The target is a bacterial protein of the pyridoxamine 5'-phosphate oxidase family, many of whose members bind a flavin cofactor. Everything below is prediction: the structures and the binding outcomes alike are computed, and no experiment stands behind them.

Target sequence: MIIVEKAGELIAKSSEITLASINENGYPRICVLSKTKSEGIRKLWVSTGTNSVKVRHFIENPKASACICIDGNSITLLGRVSIMQDPIIKKEMWLDWFINHYSGGIDDPNYCILEFETIEATLWIDGEFVTVGGDQI

The site combines a helix (Val55 to Glu60), strands carrying Arg80 to Met84 and Glu115 to Glu117, and nearby loops that include Thr50, Asn51 and Gln85. Greasy side chains such as Ile59 and Met84 sit among charged ones, notably Arg56, Arg80 and the glutamates.

The binder is a nanobody, a single antibody domain that reaches its target mainly through three loops, CDR1 to CDR3. Its residues are numbered straight along the chain.

Starting binder: QVQLQESGGGLVQAGGSLRLSCVASGRTDSIIQIVWFRQAPGKERKFVAAINGPLILYAESVKGRFTISRDNAKNTVHLQMNSLKPEDTAVYYCHSIIYGGLPDYWGKGTQVTVSS

Co-folded model of the target and the binder:
């Protein structure tokens, strides 16, 4: 679908996403995270601290939502988050400025990558609204 | 695909101990996380403990009493449960996620019953 391809392009040029996790009491908790990579609307990767509250939330409950708002467009994703501890993935996702947050570099135990996988997307792009899921992702 | 099999459940008196095992088979090199959940009758599943590489987490209700550990040589995760209480009575499930996708893998569960 053309709108899905456009959404993927908008995500690709964004450096940050807004990500929601579910806390132990069932409430959503939202934060902004640096996006390191994306594959269309299907998958997003973001960096965060391993000891952060959101990592605990996702281990206990992987259900998540992400939002990207750019150039008057809105992309809302429902999906699931996995905590990536694989050194190969951490090296691939590393950005030079991360040294300011993870002083141990790629091997810093507090450096981790979250992988978001989309189950459903609601898109408002250039005046068109659509919700897509399944094979459309 | 991954198969998970729990074992080690049983009946134990309050204050006792049990050691649960979750044995993984199949494409085990793709496993990134093992989580123990438990479910009492008529209740929703609750988080107990997790292991994801060096990251280990515990539910507050079991912290200090339960210990999760991994034996990579045997593709097995253990849950050592000490100082057991009647409220620990539940079916215990292990759960896994893998690289490259999101099929959840669940074991069949193992019953733990703690008598007062």
């Amino acid at each position: 679908m053309i709108i899905v391809e456009k959404a993927g392009e908008l995500i690709a040029k964004s450096s940050e996403i807004t990500l929601a996790s579910i806390n132990e009491n069932g409430y959503p908790r939202i934060c902004v995270l640096s996006k390191t990579k994306s594959e269309g609307i299907r998958k997003l990767w973001v960096s965060t601290g391993t000891n952060s509250v959101k990592v605990r939330h996702f281990i206990e409950n992987p259900k998540a939502s992400a939002c990207i708002c750019i150039d008057g467009n809105s992309i809302t994703l429902l999906g699931r988050v996995s905590i990536m501890q694989d050194p190969i993935i951490k090296k691939e996702m590393w950005l030079d400025w991360f040294i300011n947050h993870y002083s141990g570099g790629i091997d810093d135990p507090n450096y981790c990558i979250l992988e978001f996988e989309t189950i459903e997307a609601t898109l408002w792009i250039d005046g068109e609204f659509v919700t897509v899921g399944g094979d459309q992702i | 695909q991954v198969q998970l099999q729990e074992s080690g459940g049983g009946l134990v008196q309050a204050g006792g101990s049990l050691r649960l095992s979750c044995v993984a088979s199949g494409r085990t090199d793709s496993i990134i996380q093992i989580v123990w959940f438990r479910q009492a009758p008529g209740k929703e599943r609750k988080f107990v403990a997790a292991i994801n590489g060096p990251l280990i987490l515990y539910a507050e209700s079991v912290k200090g009493r339960f210990t999760i550990s991994r034996d990579n040589a045997k593709n097995t995760v253990h849950l050592q449960m000490n100082s057991l209480k009647p409220e620990d009575t539940a079916v215990y499930y292990c759960h896994s996620i893998i690289y490259g996708g999101l099929p959840d893998y669940w074991g069949k569960g193992t019953q733990v019953t703690v008598s007062s």

In the starting model, binder Leu55 and Leu57 (CDR2) lie against target Ile59, the Asn52 side chain hydrogen-bonds to the backbone of Ile83, and Asp104 (CDR3) forms a salt bridge with Arg80. Each candidate below is compared with the incumbent, the best design so far.

The first candidate carries p.Ile97Arg/p.Tyr99Thr, both in CDR3. Ile97 rests on target Ser82, while Tyr99 covers Met84 and Ile89. The candidate is superior by the score and becomes the incumbent. Arg97 now lies along Pro62 and its side chain hydrogen-bonds to the backbone of Val81, though it sits near the like-charged Arg80. Thr99 has no lasting contact. The new polar contact may outweigh the lost greasy ones, but the two mutations cannot be separated.

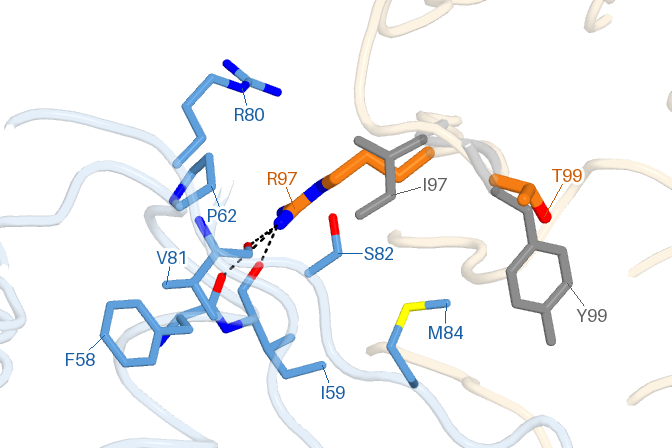
Close-up of p.Ile97Arg/p.Tyr99Thr, with the old side chains in gray, the new ones in orange and target residues, including Pro62, Arg80 and Val81, in blue. Throughout, dashed lines are the polar contacts of just the one model drawn; the text follows the consensus of the predictions, so the two can differ.

Next comes p.Leu57Phe/p.Ile98Ser. Leu57 in CDR2 touches target Arg56 and Ile59; Ile98 in CDR3 has no steady partner. The calculation favors this pair, which is carried forward. Phe57 stays against Ile59, and Ser98 still touches nothing steadily. Nearby, the Arg97 side chain now hydrogen-bonds to the backbone of Glu60 instead of Val81. A broad aromatic ring suits a greasy neighbor like Ile59, which may be part of the gain.

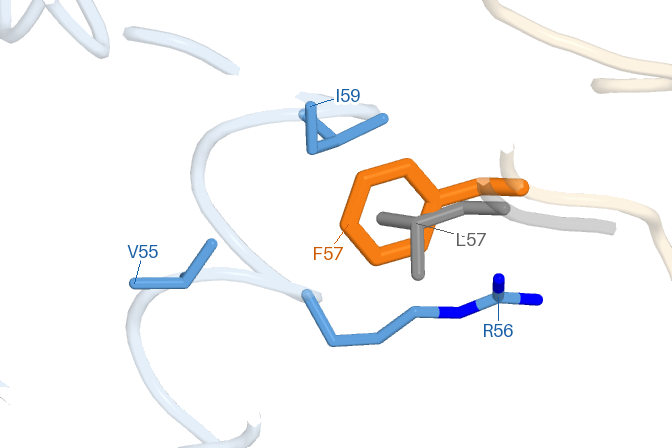
Close-up of p.Leu57Phe beside target Val55, Arg56 and Ile59.

The following candidate has one mutation, p.Ala50Pro, at the base of CDR2, where Ala50 only grazes target Ile59. It scores far below the incumbent, which stays in place. Oddly, Pro50 makes fuller contact with Ile59, and Phe57 gains Arg56, while Leu55 trades Thr50 and Gln85 for Ile59. These contacts don't account for so large a drop.

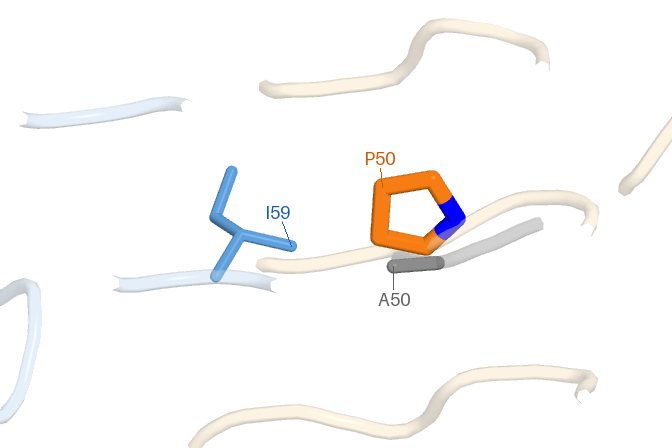
Close-up of p.Ala50Pro beside target Ile59.

Proline appears again in p.Ala50Pro/p.Asn52Thr. Here Asn52 is the residue whose side chain hydrogen-bonds to the backbone of Ile83. The pair is strongly disfavored by the calculation, and the incumbent remains. The model gives no trustworthy placement, so there are no new contacts to read. Threonine is also polar, but it lacks asparagine's amide, which may matter here; proline alone already scored poorly.

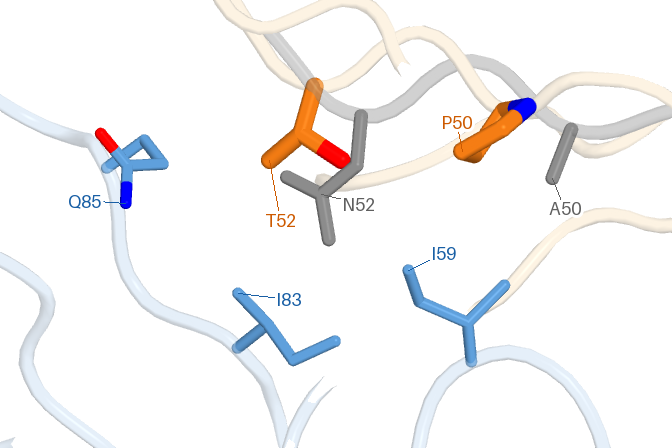
Close-up of p.Ala50Pro/p.Asn52Thr with target Ile59, Ile83 and Gln85.

Three mutations arrive together in p.Ile32Gln/p.Gly101Arg/p.Asp104Tyr. Ile32 (CDR1) rests on target Ser82, the backbone of Gly101 hydrogen-bonds to Glu117, and Asp104 holds its salt bridge with Arg80. By the score the candidate is far inferior, and it is dropped. Its pose is too uncertain to interpret. Tyrosine cannot replace aspartate's negative charge opposite Arg80, a plausible cost, though the other two changes may contribute.

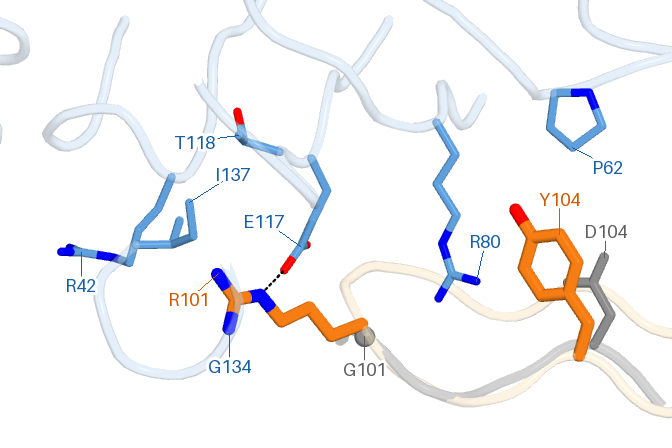
Close-up of p.Gly101Arg/p.Asp104Tyr with target residues including Arg80 and Glu117.

In CDR2, p.Asn52Trp/p.Gly53Phe puts two large aromatics side by side. Asn52 has its hydrogen bond to the Ile83 backbone, and Gly53 just brushes Gln85. This candidate scores far below the incumbent, which is kept. Again no reliable pose emerges. Two bulky rings probably crowd a spot that had held a small residue and a compact polar one.

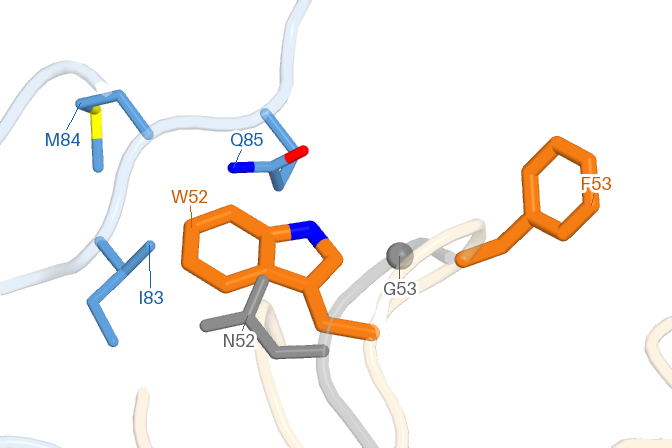
Close-up of p.Asn52Trp/p.Gly53Phe with target Ile83, Met84 and Gln85.

Proline returns in p.Ser30Gly/p.Gln33Met/p.Ala50Pro. Ser30 (CDR1) touches nothing steadily, the Gln33 side chain hydrogen-bonds to the backbone of Ile59 and lies against it, and Ala50 grazes the same isoleucine. This trio is favored by the calculation and becomes the incumbent. Met33 now contacts Ile83, and Pro50 contacts Ile59. In the framework, the Lys46 side chain hydrogen-bonds to the backbone of Glu24, and the Phe47 backbone bonds to Glu60. Methionine's greasy side chain may suit Ile83, but nothing here shows which mutation makes proline acceptable.

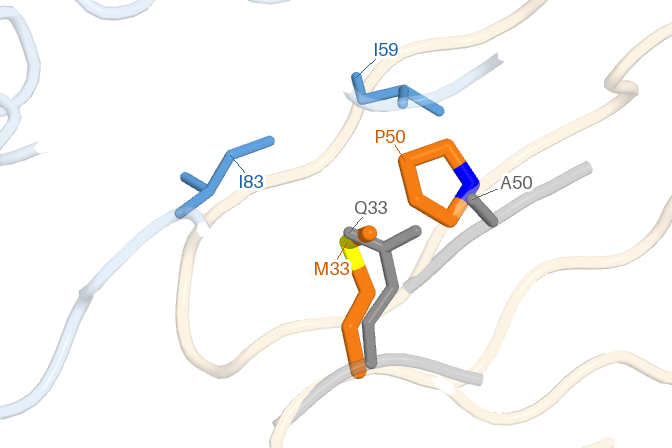
Close-up of p.Gln33Met/p.Ala50Pro beside target Ile59 and Ile83.

Then p.Leu55Met/p.Thr99Asn alters CDR2 and CDR3. Leu55 contacts target Ile83 and Gln85, and the Thr99 side chain now hydrogen-bonds to Glu115. The pair is inferior by the score, and the incumbent stands. Met55 keeps both contacts and adds Thr50, but Asn99 only skims Ser82, Met84 and Glu115. The Gly100 backbone also loses its hydrogen bond to Glu117. Fewer polar links to the two glutamates could explain the decline.

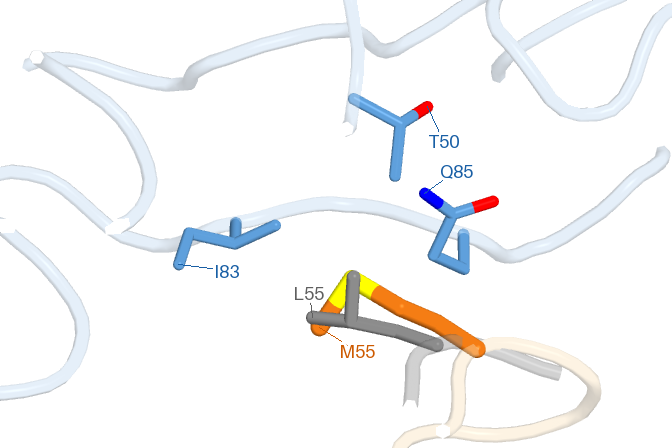
Close-up of p.Leu55Met with target Thr50, Ile83 and Gln85.

A single mutation, p.Arg97Phe, tests the CDR3 arginine. Its side chain hydrogen-bonds to the backbone of Phe58, Ile59 and Glu60, and it lies along Pro62 despite the nearby positive charge of Arg80. The calculation strongly disfavors phenylalanine, so arginine stays. No dependable pose is found. The likely reason is simple: phenylalanine's side chain cannot form hydrogen bonds like those.

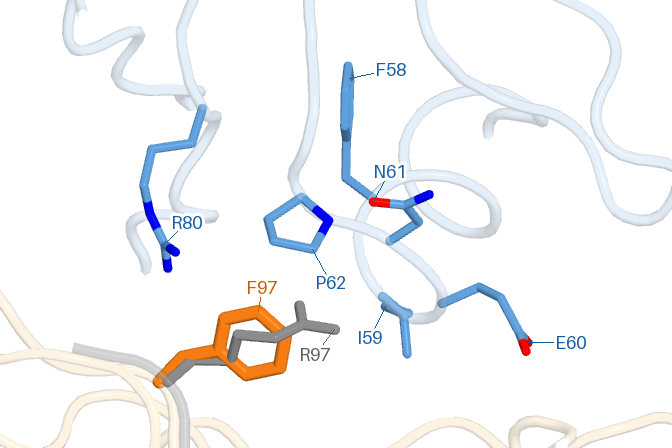
Close-up of p.Arg97Phe, laid onto the earlier design's pose, with target residues including Phe58, Ile59, Glu60 and Pro62.

At the tip of CDR2, p.Pro54Ser replaces a proline that rests on target Gln85. The candidate scores above the incumbent and takes its place. Ser54 only skims Gln85, so the visible contact actually shrinks, and the contacts offer no explanation for the gain.

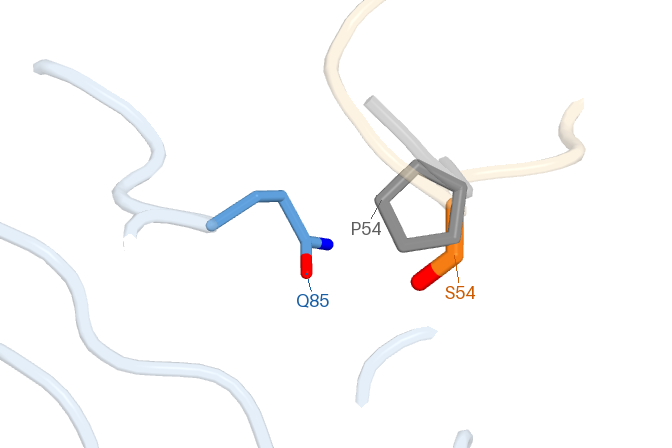
Close-up of p.Pro54Ser beside target Gln85.

Another lone mutation, p.Ser98Gly, falls in CDR3, where Ser98 comes only marginally close to target Arg80 and Ser82. By the score it is far inferior, and serine is retained. Gly98 still skims Ser82, but elsewhere Phe57 loses Val55 and the Gly100 backbone loses its hydrogen bond to Glu117. Glycine is the most flexible residue, so the loop may hold its shape less well.

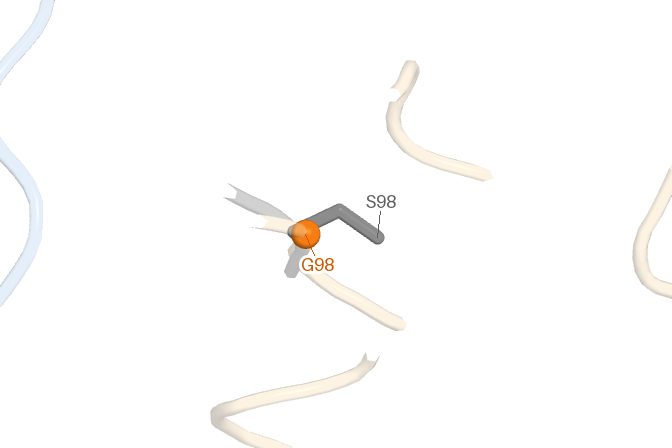
Close-up of p.Ser98Gly, where no target residue is close enough to be drawn.

The arginine is tested again in p.Arg97Lys/p.Gly101Phe. Arg97 has the same hydrogen bonds to the backbone of Phe58, Ile59 and Glu60, and Gly101 lies at the margin of Glu117. The pair lands far below the incumbent and is set aside, again without a trustworthy pose. Lysine keeps the positive charge but has fewer hydrogen-bonding groups than arginine, which may hurt; the bulky Phe101 could equally be to blame.

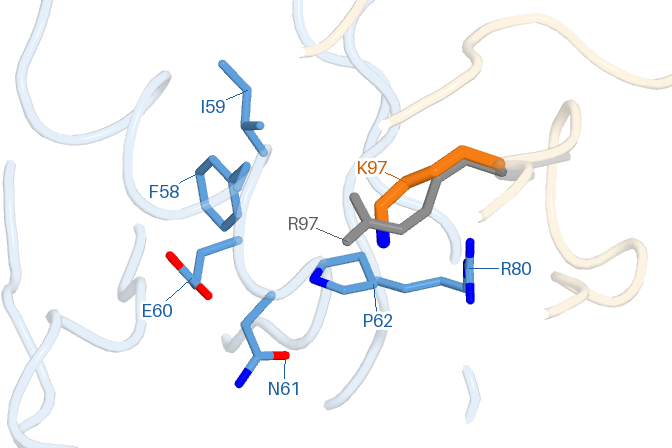
Close-up of p.Arg97Lys, laid onto the earlier design's pose, with target residues including Phe58, Ile59, Glu60 and Pro62.

With p.Phe57Leu/p.Ser98Trp/p.Thr99Asn, three positions change at once. Phe57 now spans target Asn51, Val55, Arg56 and Ile59, Ser98 skims Arg80 and Ser82, and the Thr99 side chain hydrogen-bonds to Glu115. The calculation strongly disfavors the trio, and the incumbent holds. Leu57 keeps only Arg56 and Ile59, Trp98 gains no firm contact, and Asn99 loses the hydrogen bond. A new salt bridge, binder Glu60 to target Arg56, does not rescue the score. Leucine's smaller reach is one likely cost among several.

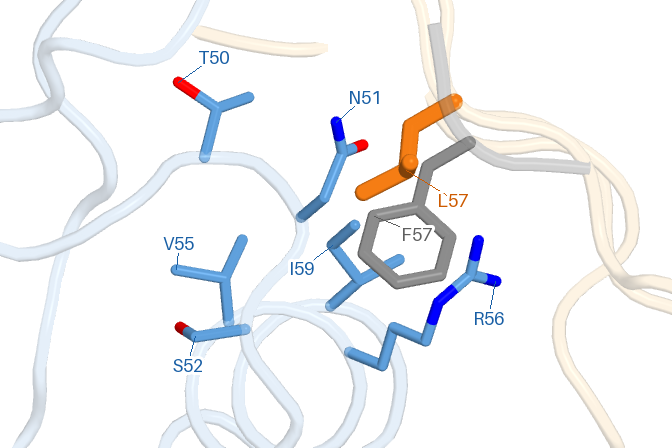
Close-up of p.Phe57Leu with target residues including Asn51, Val55, Arg56 and Ile59.

Tryptophan now appears alone, as p.Asn52Trp. Asn52 still bonds to the Ile83 backbone and also rests on Gln85. The candidate is far inferior by the score, so asparagine remains. The pose is not reliable enough to describe. Since nothing else changes, the penalty belongs to this substitution, probably because tryptophan is much larger and less polar.

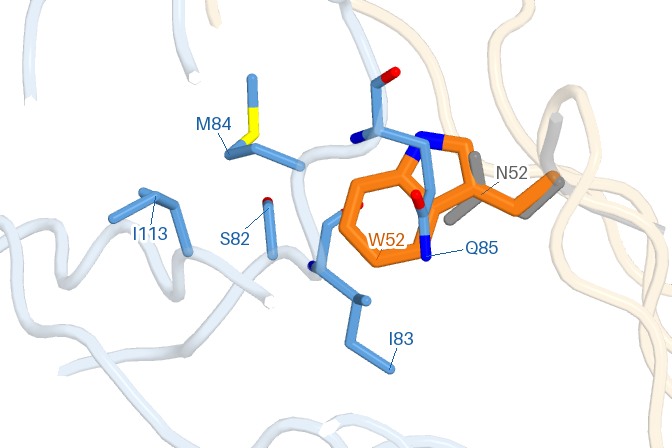
Close-up of p.Asn52Trp, laid onto the earlier design's pose, with target residues including Ile83 and Gln85.

Next is p.Pro50Ala/p.Arg97Ile/p.Ser98Val. Pro50 contacts target Ile59, Arg97 hydrogen-bonds to the backbone of Phe58, Ile59 and Glu60, and Ser98 skims Arg80 and Ser82. This candidate scores far below the incumbent, which is unchanged, and yields no usable pose. Isoleucine cannot supply arginine's hydrogen bonds, a probable contributor, though the three effects remain tangled.

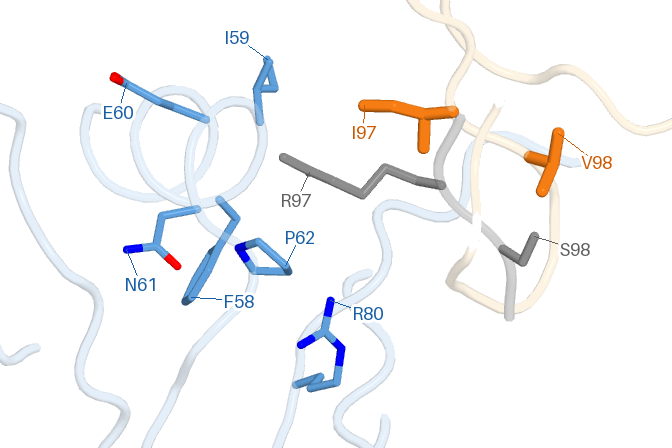
Close-up of p.Arg97Ile/p.Ser98Val with target residues including Phe58, Ile59, Glu60 and Pro62.

Last, p.Asn52His/p.Phe57Leu changes two CDR2 residues: Asn52, with its bond to the Ile83 backbone and its contact with Gln85, and Phe57, with its broad contact across Asn51, Val55, Arg56 and Ile59. The pair is disfavored by the calculation, though less severely than many others. His52 hydrogen-bonds to the backbone of both Ile83 and Gln85, but Leu57 loses Asn51 and Val55, and Leu55 loses Gln85. The reduced greasy contact may outweigh the extra polar one.

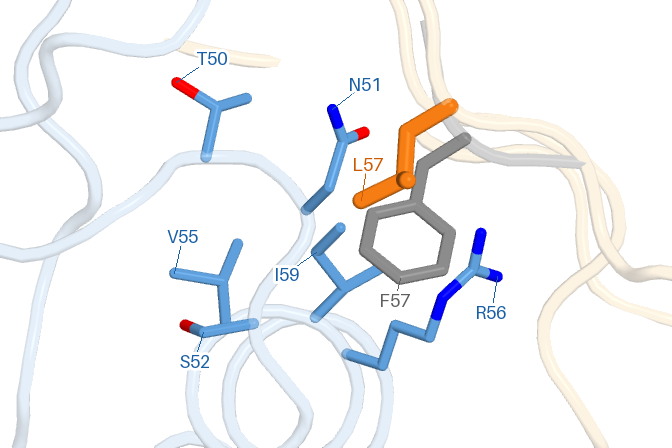
Close-up of p.Phe57Leu with target residues including Asn51, Val55, Arg56 and Ile59.

The overall best is therefore the incumbent set by p.Pro54Ser. It differs from the start by p.Ser30Gly/p.Gln33Met/p.Ala50Pro/p.Pro54Ser/p.Leu57Phe/p.Ile97Arg/p.Ile98Ser/p.Tyr99Thr, and its predicted binding ranks far above the starting design's.

Final binder: QVQLQESGGGLVQAGGSLRLSCVASGRTDGIIMIVWFRQAPGKERKFVAPINGSLIFYAESVKGRFTISRDNAKNTVHLQMNSLKPEDTAVYYCHSRSTGGLPDYWGKGTQVTVSS

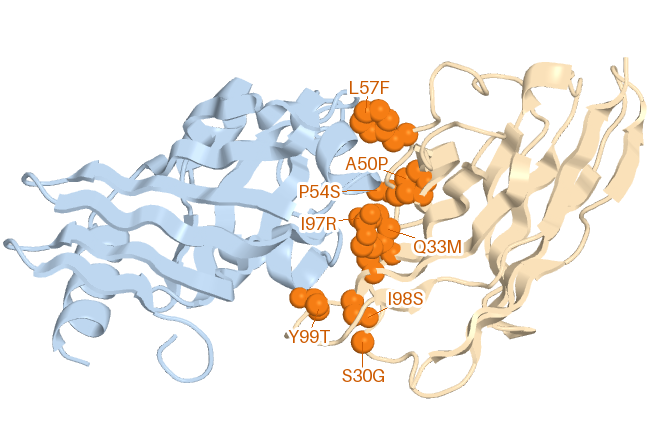
The whole final complex, with the target in pale blue, the binder in pale orange and the side chains that differ from the start shown as orange spheres.

What does this target want from a binder? The predictions favor a greasy surface over Ile59, built by Phe57, Pro50, Leu55 and framework Phe47. At 57, a broad aromatic looks better than leucine, though every comparison included other mutations. Pro50 needs care: it fails alone in one background and appears in a winning trio in another, so its value depends on its surroundings.

Around that surface, polar groups need exact partners. Position 97 favors arginine, which reaches the backbone of Phe58 to Glu60; phenylalanine fails there on its own, while lysine and isoleucine fail only in company. Position 52 favors asparagine, compact and able to bond to the Ile83 backbone. Tryptophan is clearly disfavored there, and threonine and histidine remain untested alone. Asp104 is best kept opposite Arg80, since its one replacement came in a losing trio. Thr99 pairs with Glu115, and asparagine there appears only in losing combinations.

Some positions matter without much contact. Serine at 98 is preferred over glycine, and serine at 54 over proline, for reasons the contacts don't settle. The things to avoid are large aromatics at 52, the loss of arginine's hydrogen bonds at 97, and the assumption that more contact always means a better predicted binder.